Nanobody mutants against a Sediminibacterium DUF5606 domain-containing protein

Target sequence: MEYNKLISVTGMSGLFEMVSSKNDGAIVKSLEDNSTKFVSSRVHNFSHLESIEVYTIRENVNLADVFKAMEASTEALPAEKDPAATKAYFQKVFPDMDFDRVYASDMKKMVKWFRILKANNVKIELTEAPEEAE

Starting nanobody, numbered sequentially along the chain: QVQLQESGGGLVQAGGSLRLSCAASGNFYRFIQMGWYRQAPGKERELVAGINFFGIMNYADSVKGRFTISRDNAKNTVYLQMNSLKPEDTAVYYCAVEMPPSFGSPGDKDYWGQGTQVTVSS

Predicted starting complex, target first:
């Protein structure tokens, strides 16, 4: 299962793989329970996981960089429903994160999504961009 | 952060063709959707053609069958092929993209190009 094929959907928990698409939505498969369902693009926004960025005290970074830092860390993954624990975790693991902008709900998502990625043995890597003309 | 560079506008006679290009900085996969809009003097900006997240094209009724939107993922570029041009197609044409949200941002961001003038003479 490739990192670059994963998507997130507004209003739905977890991560998904797109099975098929139509004019007004897609059939997606949940990485949590392998269930499939139709998701309307009229109600939901879809985002490629590899395109999501995180605010830092410097320039934004790709979410994959945060996941790689989490993967390299020996810190125990916190309970995602505990805002203080999740903030403390990221302060140790990715201290450049902009904790004034990145809210507890964002950090909860990052912890949950990381658990899903590890449970599915997803290799965290970005698709290399083709060389661009000047 | 995201920069869009439009090109290909100009003066053309009615019945003629033009091809607009919009080159985006960065990886094309970062965009939720992209499209071409136009605004004639004294009128509201309107959608001309778009490509949604699934890669599905949509067109304003006034341009269906005459205009075609396409993209080249390798060049991170979106095109608008405009055929059978009419004087009423005269407008400034804008490329626009919708970016995915970032953690730490309240929502999606729209980015617009500077616009390119298309003038169709009778």

Nothing here has been measured at the bench, and all structures and effects on binding are computed predictions.

As a variant of the starting design, F103V is predicted to be a weaker binder. In CDR3, F103 packs against target I52, V54, L63, D106, K109, M110 and W113, and its backbone hydrogen-bonds to those of E53 and Y55. The mutant cannot be placed reliably, perhaps because valine is too short to fill this largely hydrophobic pocket.

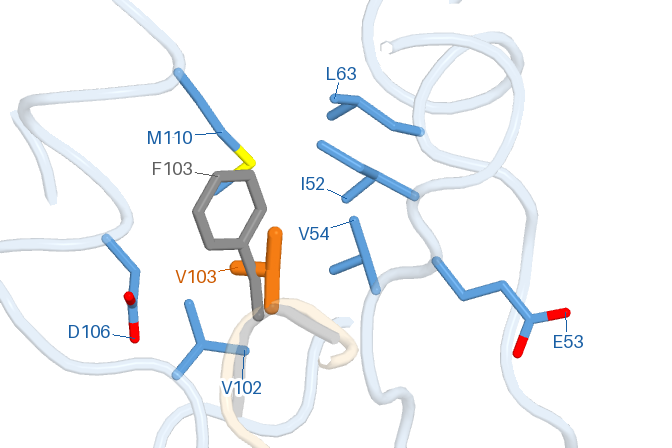
F103V near target I52, V54 and M110, with the old side chain gray, the new one orange and target residues blue. The close-ups each come from a single predicted structure, whose polar contacts are dashed; the discussion ignores those that don't recur across predictions.

For the Y29R/F103V mutant, predicted binding deteriorates. Y29, in CDR1, only grazes target T127, and the new binding mode is uncertain. Since F103V is unfavorable alone, this says little about arginine at 29.

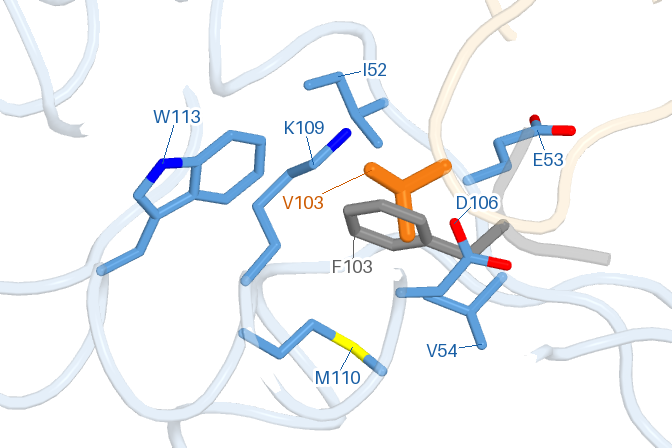
F103V near target I52, K109 and W113.

With F54P, the binder is expected to hold the target less firmly. The CDR2 phenylalanine rests on target M18 and F46, whereas the proline mutant has no dependable placement. Proline removes the aromatic surface and restricts the backbone, and either could be responsible.

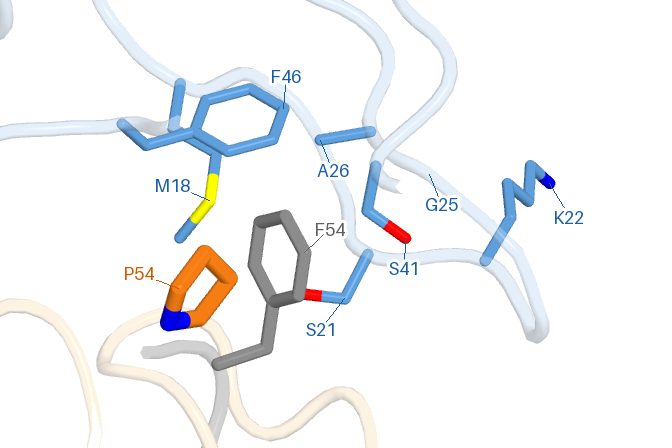
F54P near target M18, S21 and F46.

D108E is predicted to be about as effective as the starting design, which remains the running best. The CDR3 aspartate only brushes target N45, so a longer acid plausibly changes little, although the mutant's position on the target is uncertain.

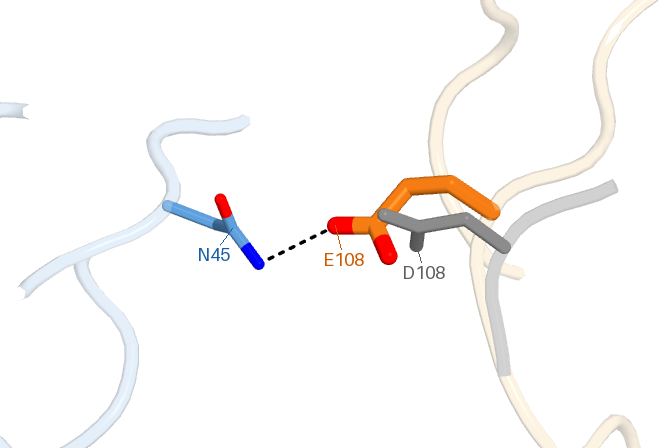
D108E near target N45.

For N52Y/P100A, modelled binding improves. In CDR2, N52 has no lasting contact, while the larger tyrosine reaches target F46, a natural partner for an aromatic ring. In CDR3, A100 packs against target S51 as the proline does. Binder R30 trades packing on target S51 for a hydrogen bond to its backbone and packing on E53, and binder I56 meets target A26. The credit cannot be divided between the mutations, and both enter the running best.

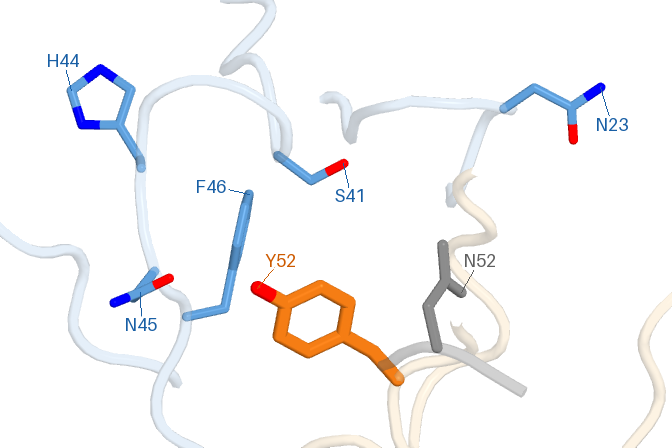
N52Y near target N45 and F46.

With F103A, the predicted grip on the target weakens. A methyl group would leave the pocket around target L63, M110 and W113 mostly empty, and no reliable complex emerges. As with valine, the likely problem is lost bulk.

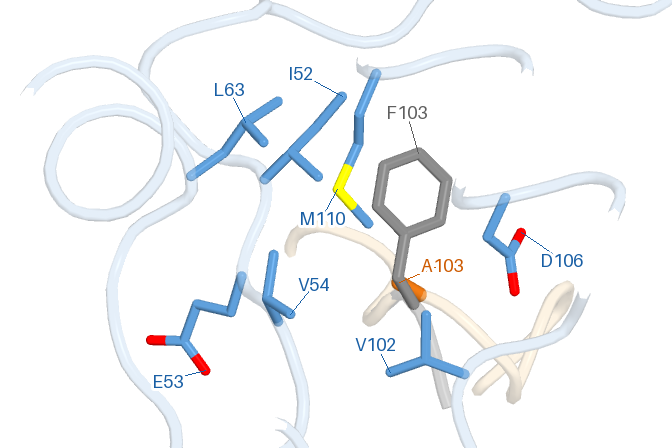
F103A near target I52, L63 and M110.

As a variant of the running best, R30H is a weaker binder in the prediction. R30, in CDR1, hydrogen-bonds to the backbone of target S51 and both packs against and forms a salt bridge with E53. Histidine is shorter and mostly uncharged, so it probably cannot do both jobs, though the mutant's placement is too uncertain to show this.

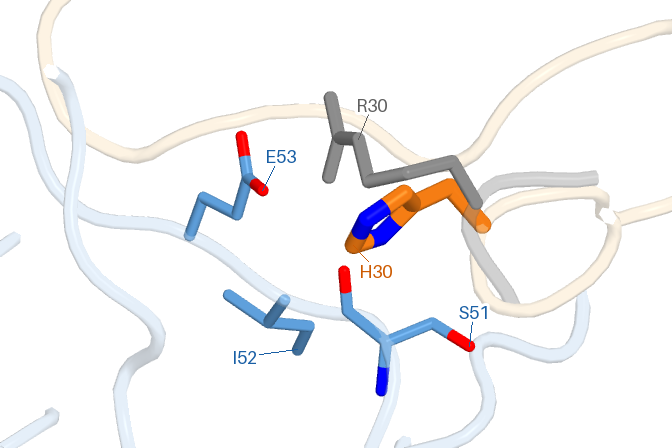
R30H near target S51 and E53.

For R30G, computed binding deteriorates sharply. Glycine has no side chain to offer target S51 or E53 and may also loosen the loop, which could explain the large loss. The resulting complex is poorly defined.

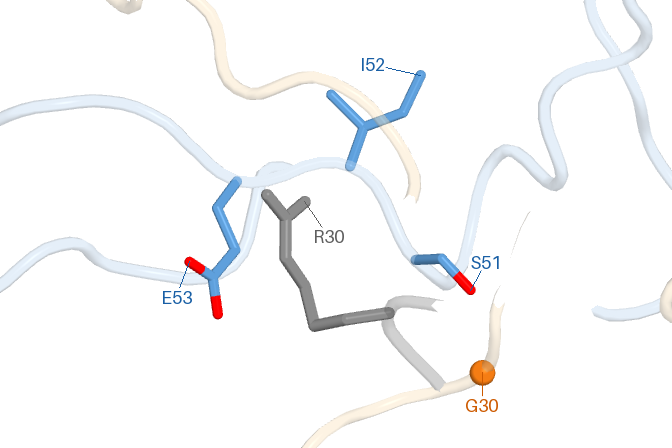
R30G near target S51, I52 and E53.

With G104R, the binder is predicted to hold the target far less firmly. G104 follows the pocket-filling F103 and lightly touches target Y55, R101, V102 and D106. The mutant has no trustworthy placement, and there may be no room for arginine.

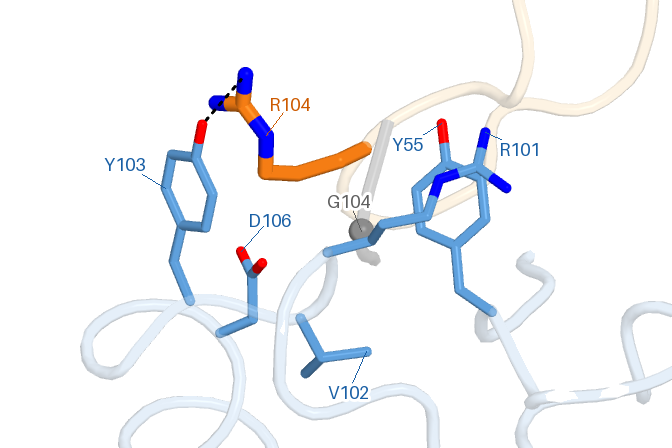
G104R near target Y55, R101 and D106.

G104S is predicted to be a much weaker binder, again without a well-defined complex. Even a small, neutral side chain is costly beside target Y55 and D106, so arginine's charge is unlikely to be the main issue. The position probably needs glycine's minimal size or its backbone freedom.

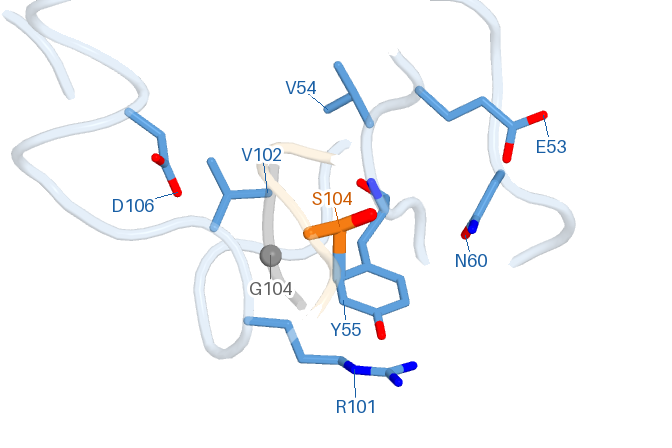
G104S near target Y55, V102 and D106.

For A100Q, binding is expected to deteriorate. Glutamine keeps alanine's packing on target S51 and adds both packing on H48 and a hydrogen bond to its backbone. However, binder Y52 loses its packing on target F46. The longer side chain may disturb the neighboring fit by more than its new contacts are worth.

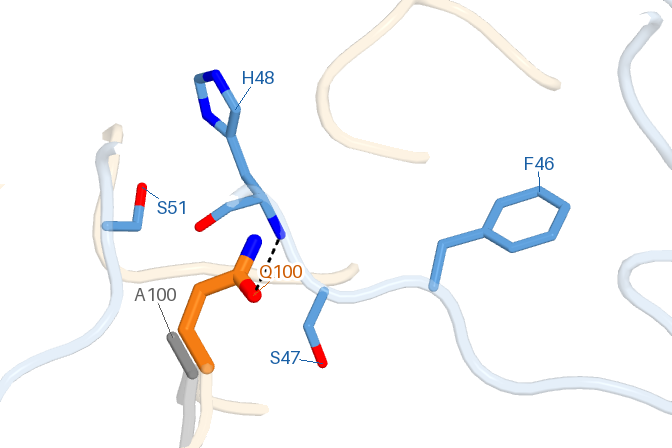
A100Q near target H48 and S51.

With F103W, the modelled binder holds the target about as firmly. Tryptophan keeps both backbone hydrogen bonds and all the pocket contacts except target V54. Binder I56 gains target M18, while binder P101 and S102 lose their packing on target S47 and E53, respectively. The pocket seems to accept either large aromatic, and the running best keeps phenylalanine.

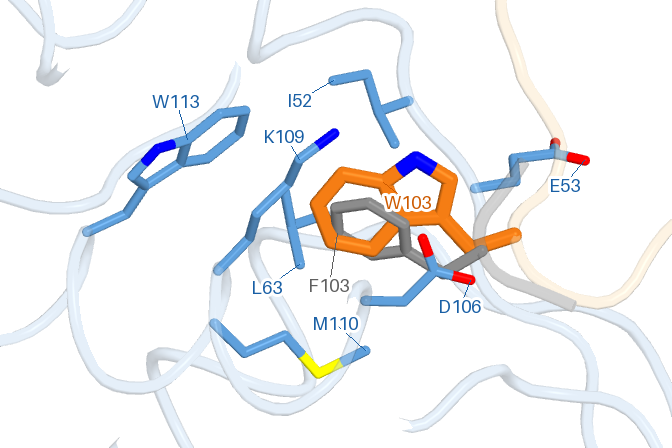
F103W near target L63, M110 and W113.

As a variant of the running best, Y29L/P101T is predicted to be a far weaker binder. Y29 only skims target E50 and S51, whereas P101 packs against target S47 and I52 and may stiffen CDR3 ahead of F103. That makes the proline the more obvious suspect, but the mutations are not separated and the mutant's binding mode is unresolved.

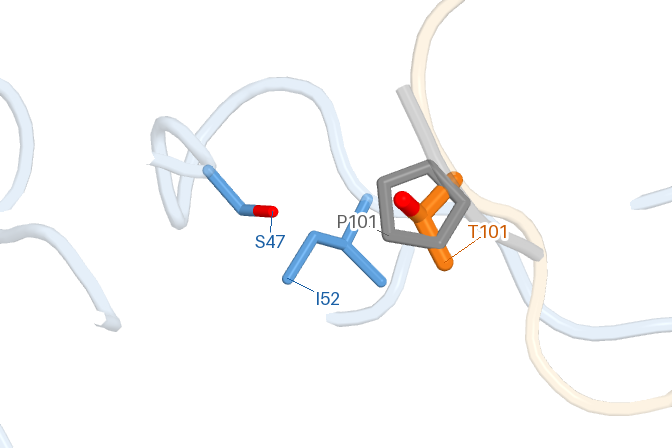
P101T near target S47 and I52.

For Y29R, predicted binding improves greatly. Where tyrosine makes only glancing contact, arginine forms a salt bridge with target E50, packs against E50 and L126, and hydrogen-bonds to the backbone of T127. Its own backbone bonds to target H48, and binder F28 gains packing on target A129. A long, positive side chain appears well matched to this acidic spot. Y29R joins the running best, and its earlier pairing with F103V may have masked its value.

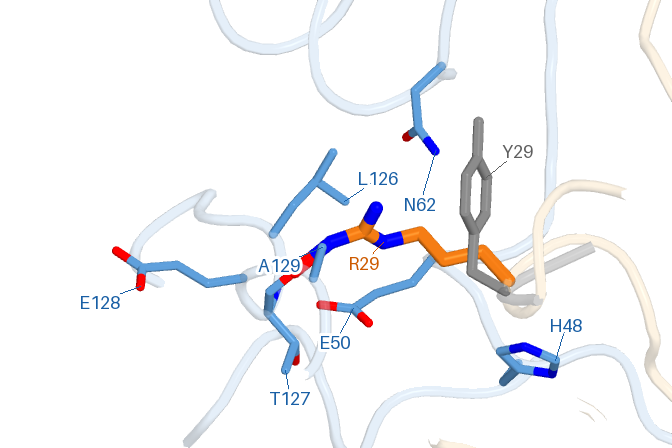
Y29R near target E50, L126 and T127.

With R30S/E98K, the binder is expected to hold the target less firmly. Arginine's links to target S51 and E53 disappear, as does the hydrogen bond from CDR3 E98 to target N45, and neither replacement finds a stable partner. The backbone bond of binder R29 moves from target H48 to S51. Binder P101 gains a backbone bond to target E53, and binder G104 loses one to target D106. Either mutation could account for the decline.

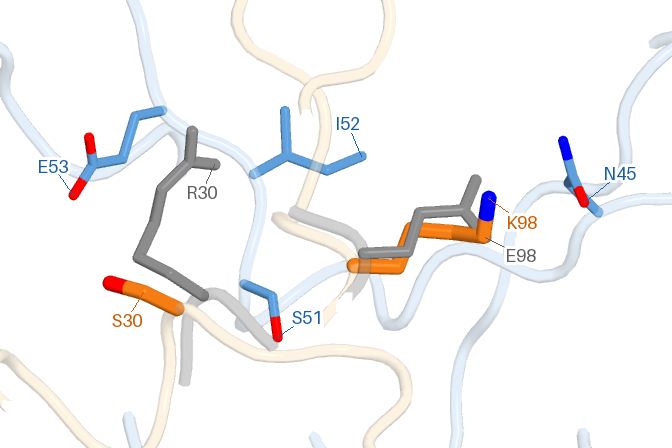
R30S/E98K near target N45, S51 and E53.

M57T is predicted to be a stronger binder and is carried into the running best. In CDR2, M57 makes a backbone-to-backbone hydrogen bond with target D24. Threonine keeps it, adds another with K22 and hydrogen-bonds to N23, although binder G104 loses its bond to target D106. Threonine is polar and favors extended backbones, which may help it pair with this stretch of the target.

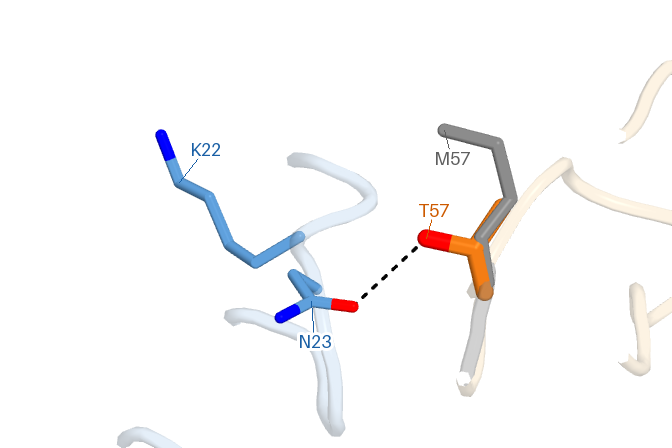
M57T near target K22 and N23.

For R30S/G107D, computed binding deteriorates severely. Serine again gives up the contacts with target S51 and E53, while CDR3 position 107 has no sustained contact as either glycine or aspartate. Binder R29 again shifts its backbone bond from target H48 to S51, binder P101 bonds to the backbone of target E53, and binder Y52 loses a hydrogen bond to target N45. The loss fits the other replacements of R30, but G107D may contribute.

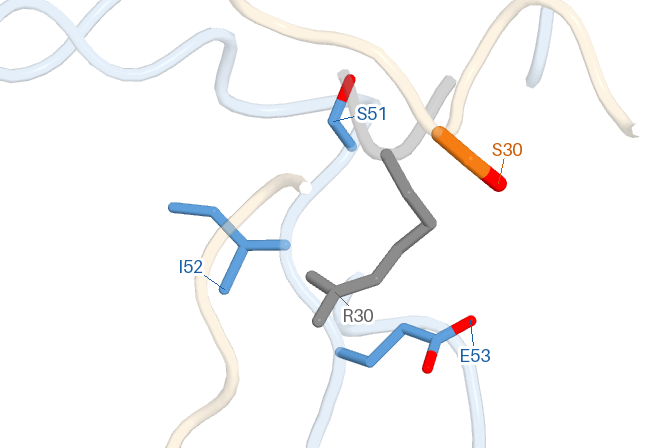
R30S near target S51, I52 and E53.

The best design overall is Y29R/N52Y/M57T/P100A, which has a confidently modelled interface and is predicted to bind far better than the starting nanobody.

Its sequence is: QVQLQESGGGLVQAGGSLRLSCAASGNFRRFIQMGWYRQAPGKERELVAGIYFFGITNYADSVKGRFTISRDNAKNTVYLQMNSLKPEDTAVYYCAVEMAPSFGSPGDKDYWGQGTQVTVSS

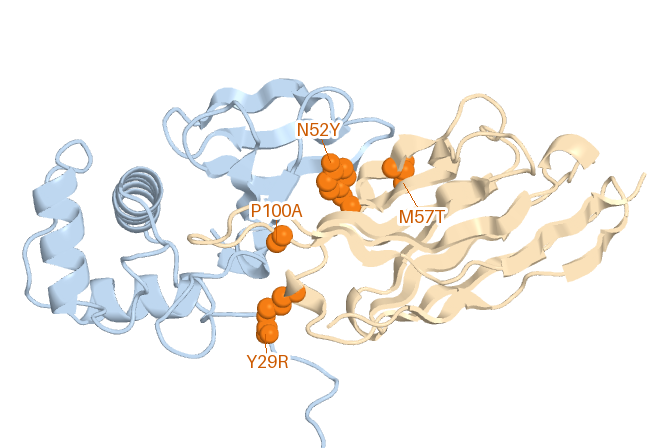
The final complex, with the target pale blue, the binder pale orange and side chains that differ from the start as orange spheres.

In CDR3, the predictions favor a large aromatic, phenylalanine or tryptophan, at binder position 103, filling the target pocket lined by I52, L63, M110 and W113 while its backbone pairs with E53 and Y55. They favor glycine at 104 and a compact residue at 100. In CDR1, they favor arginines at 29 and 30, facing target E50 and E53 respectively, with the clearest single gain at 29. In CDR2, they favor phenylalanine at 54 against target M18 and threonine at 57 along target K22 to D24. Tyrosine at 52, against target F46, is supported only together with P100A.

The predictions argue against shrinking F103, adding a side chain at 104, shortening R30, or placing proline at 54 or glutamine at 100. Binder P101, E98 and G107 are also safer left alone, though each is changed only alongside another mutation.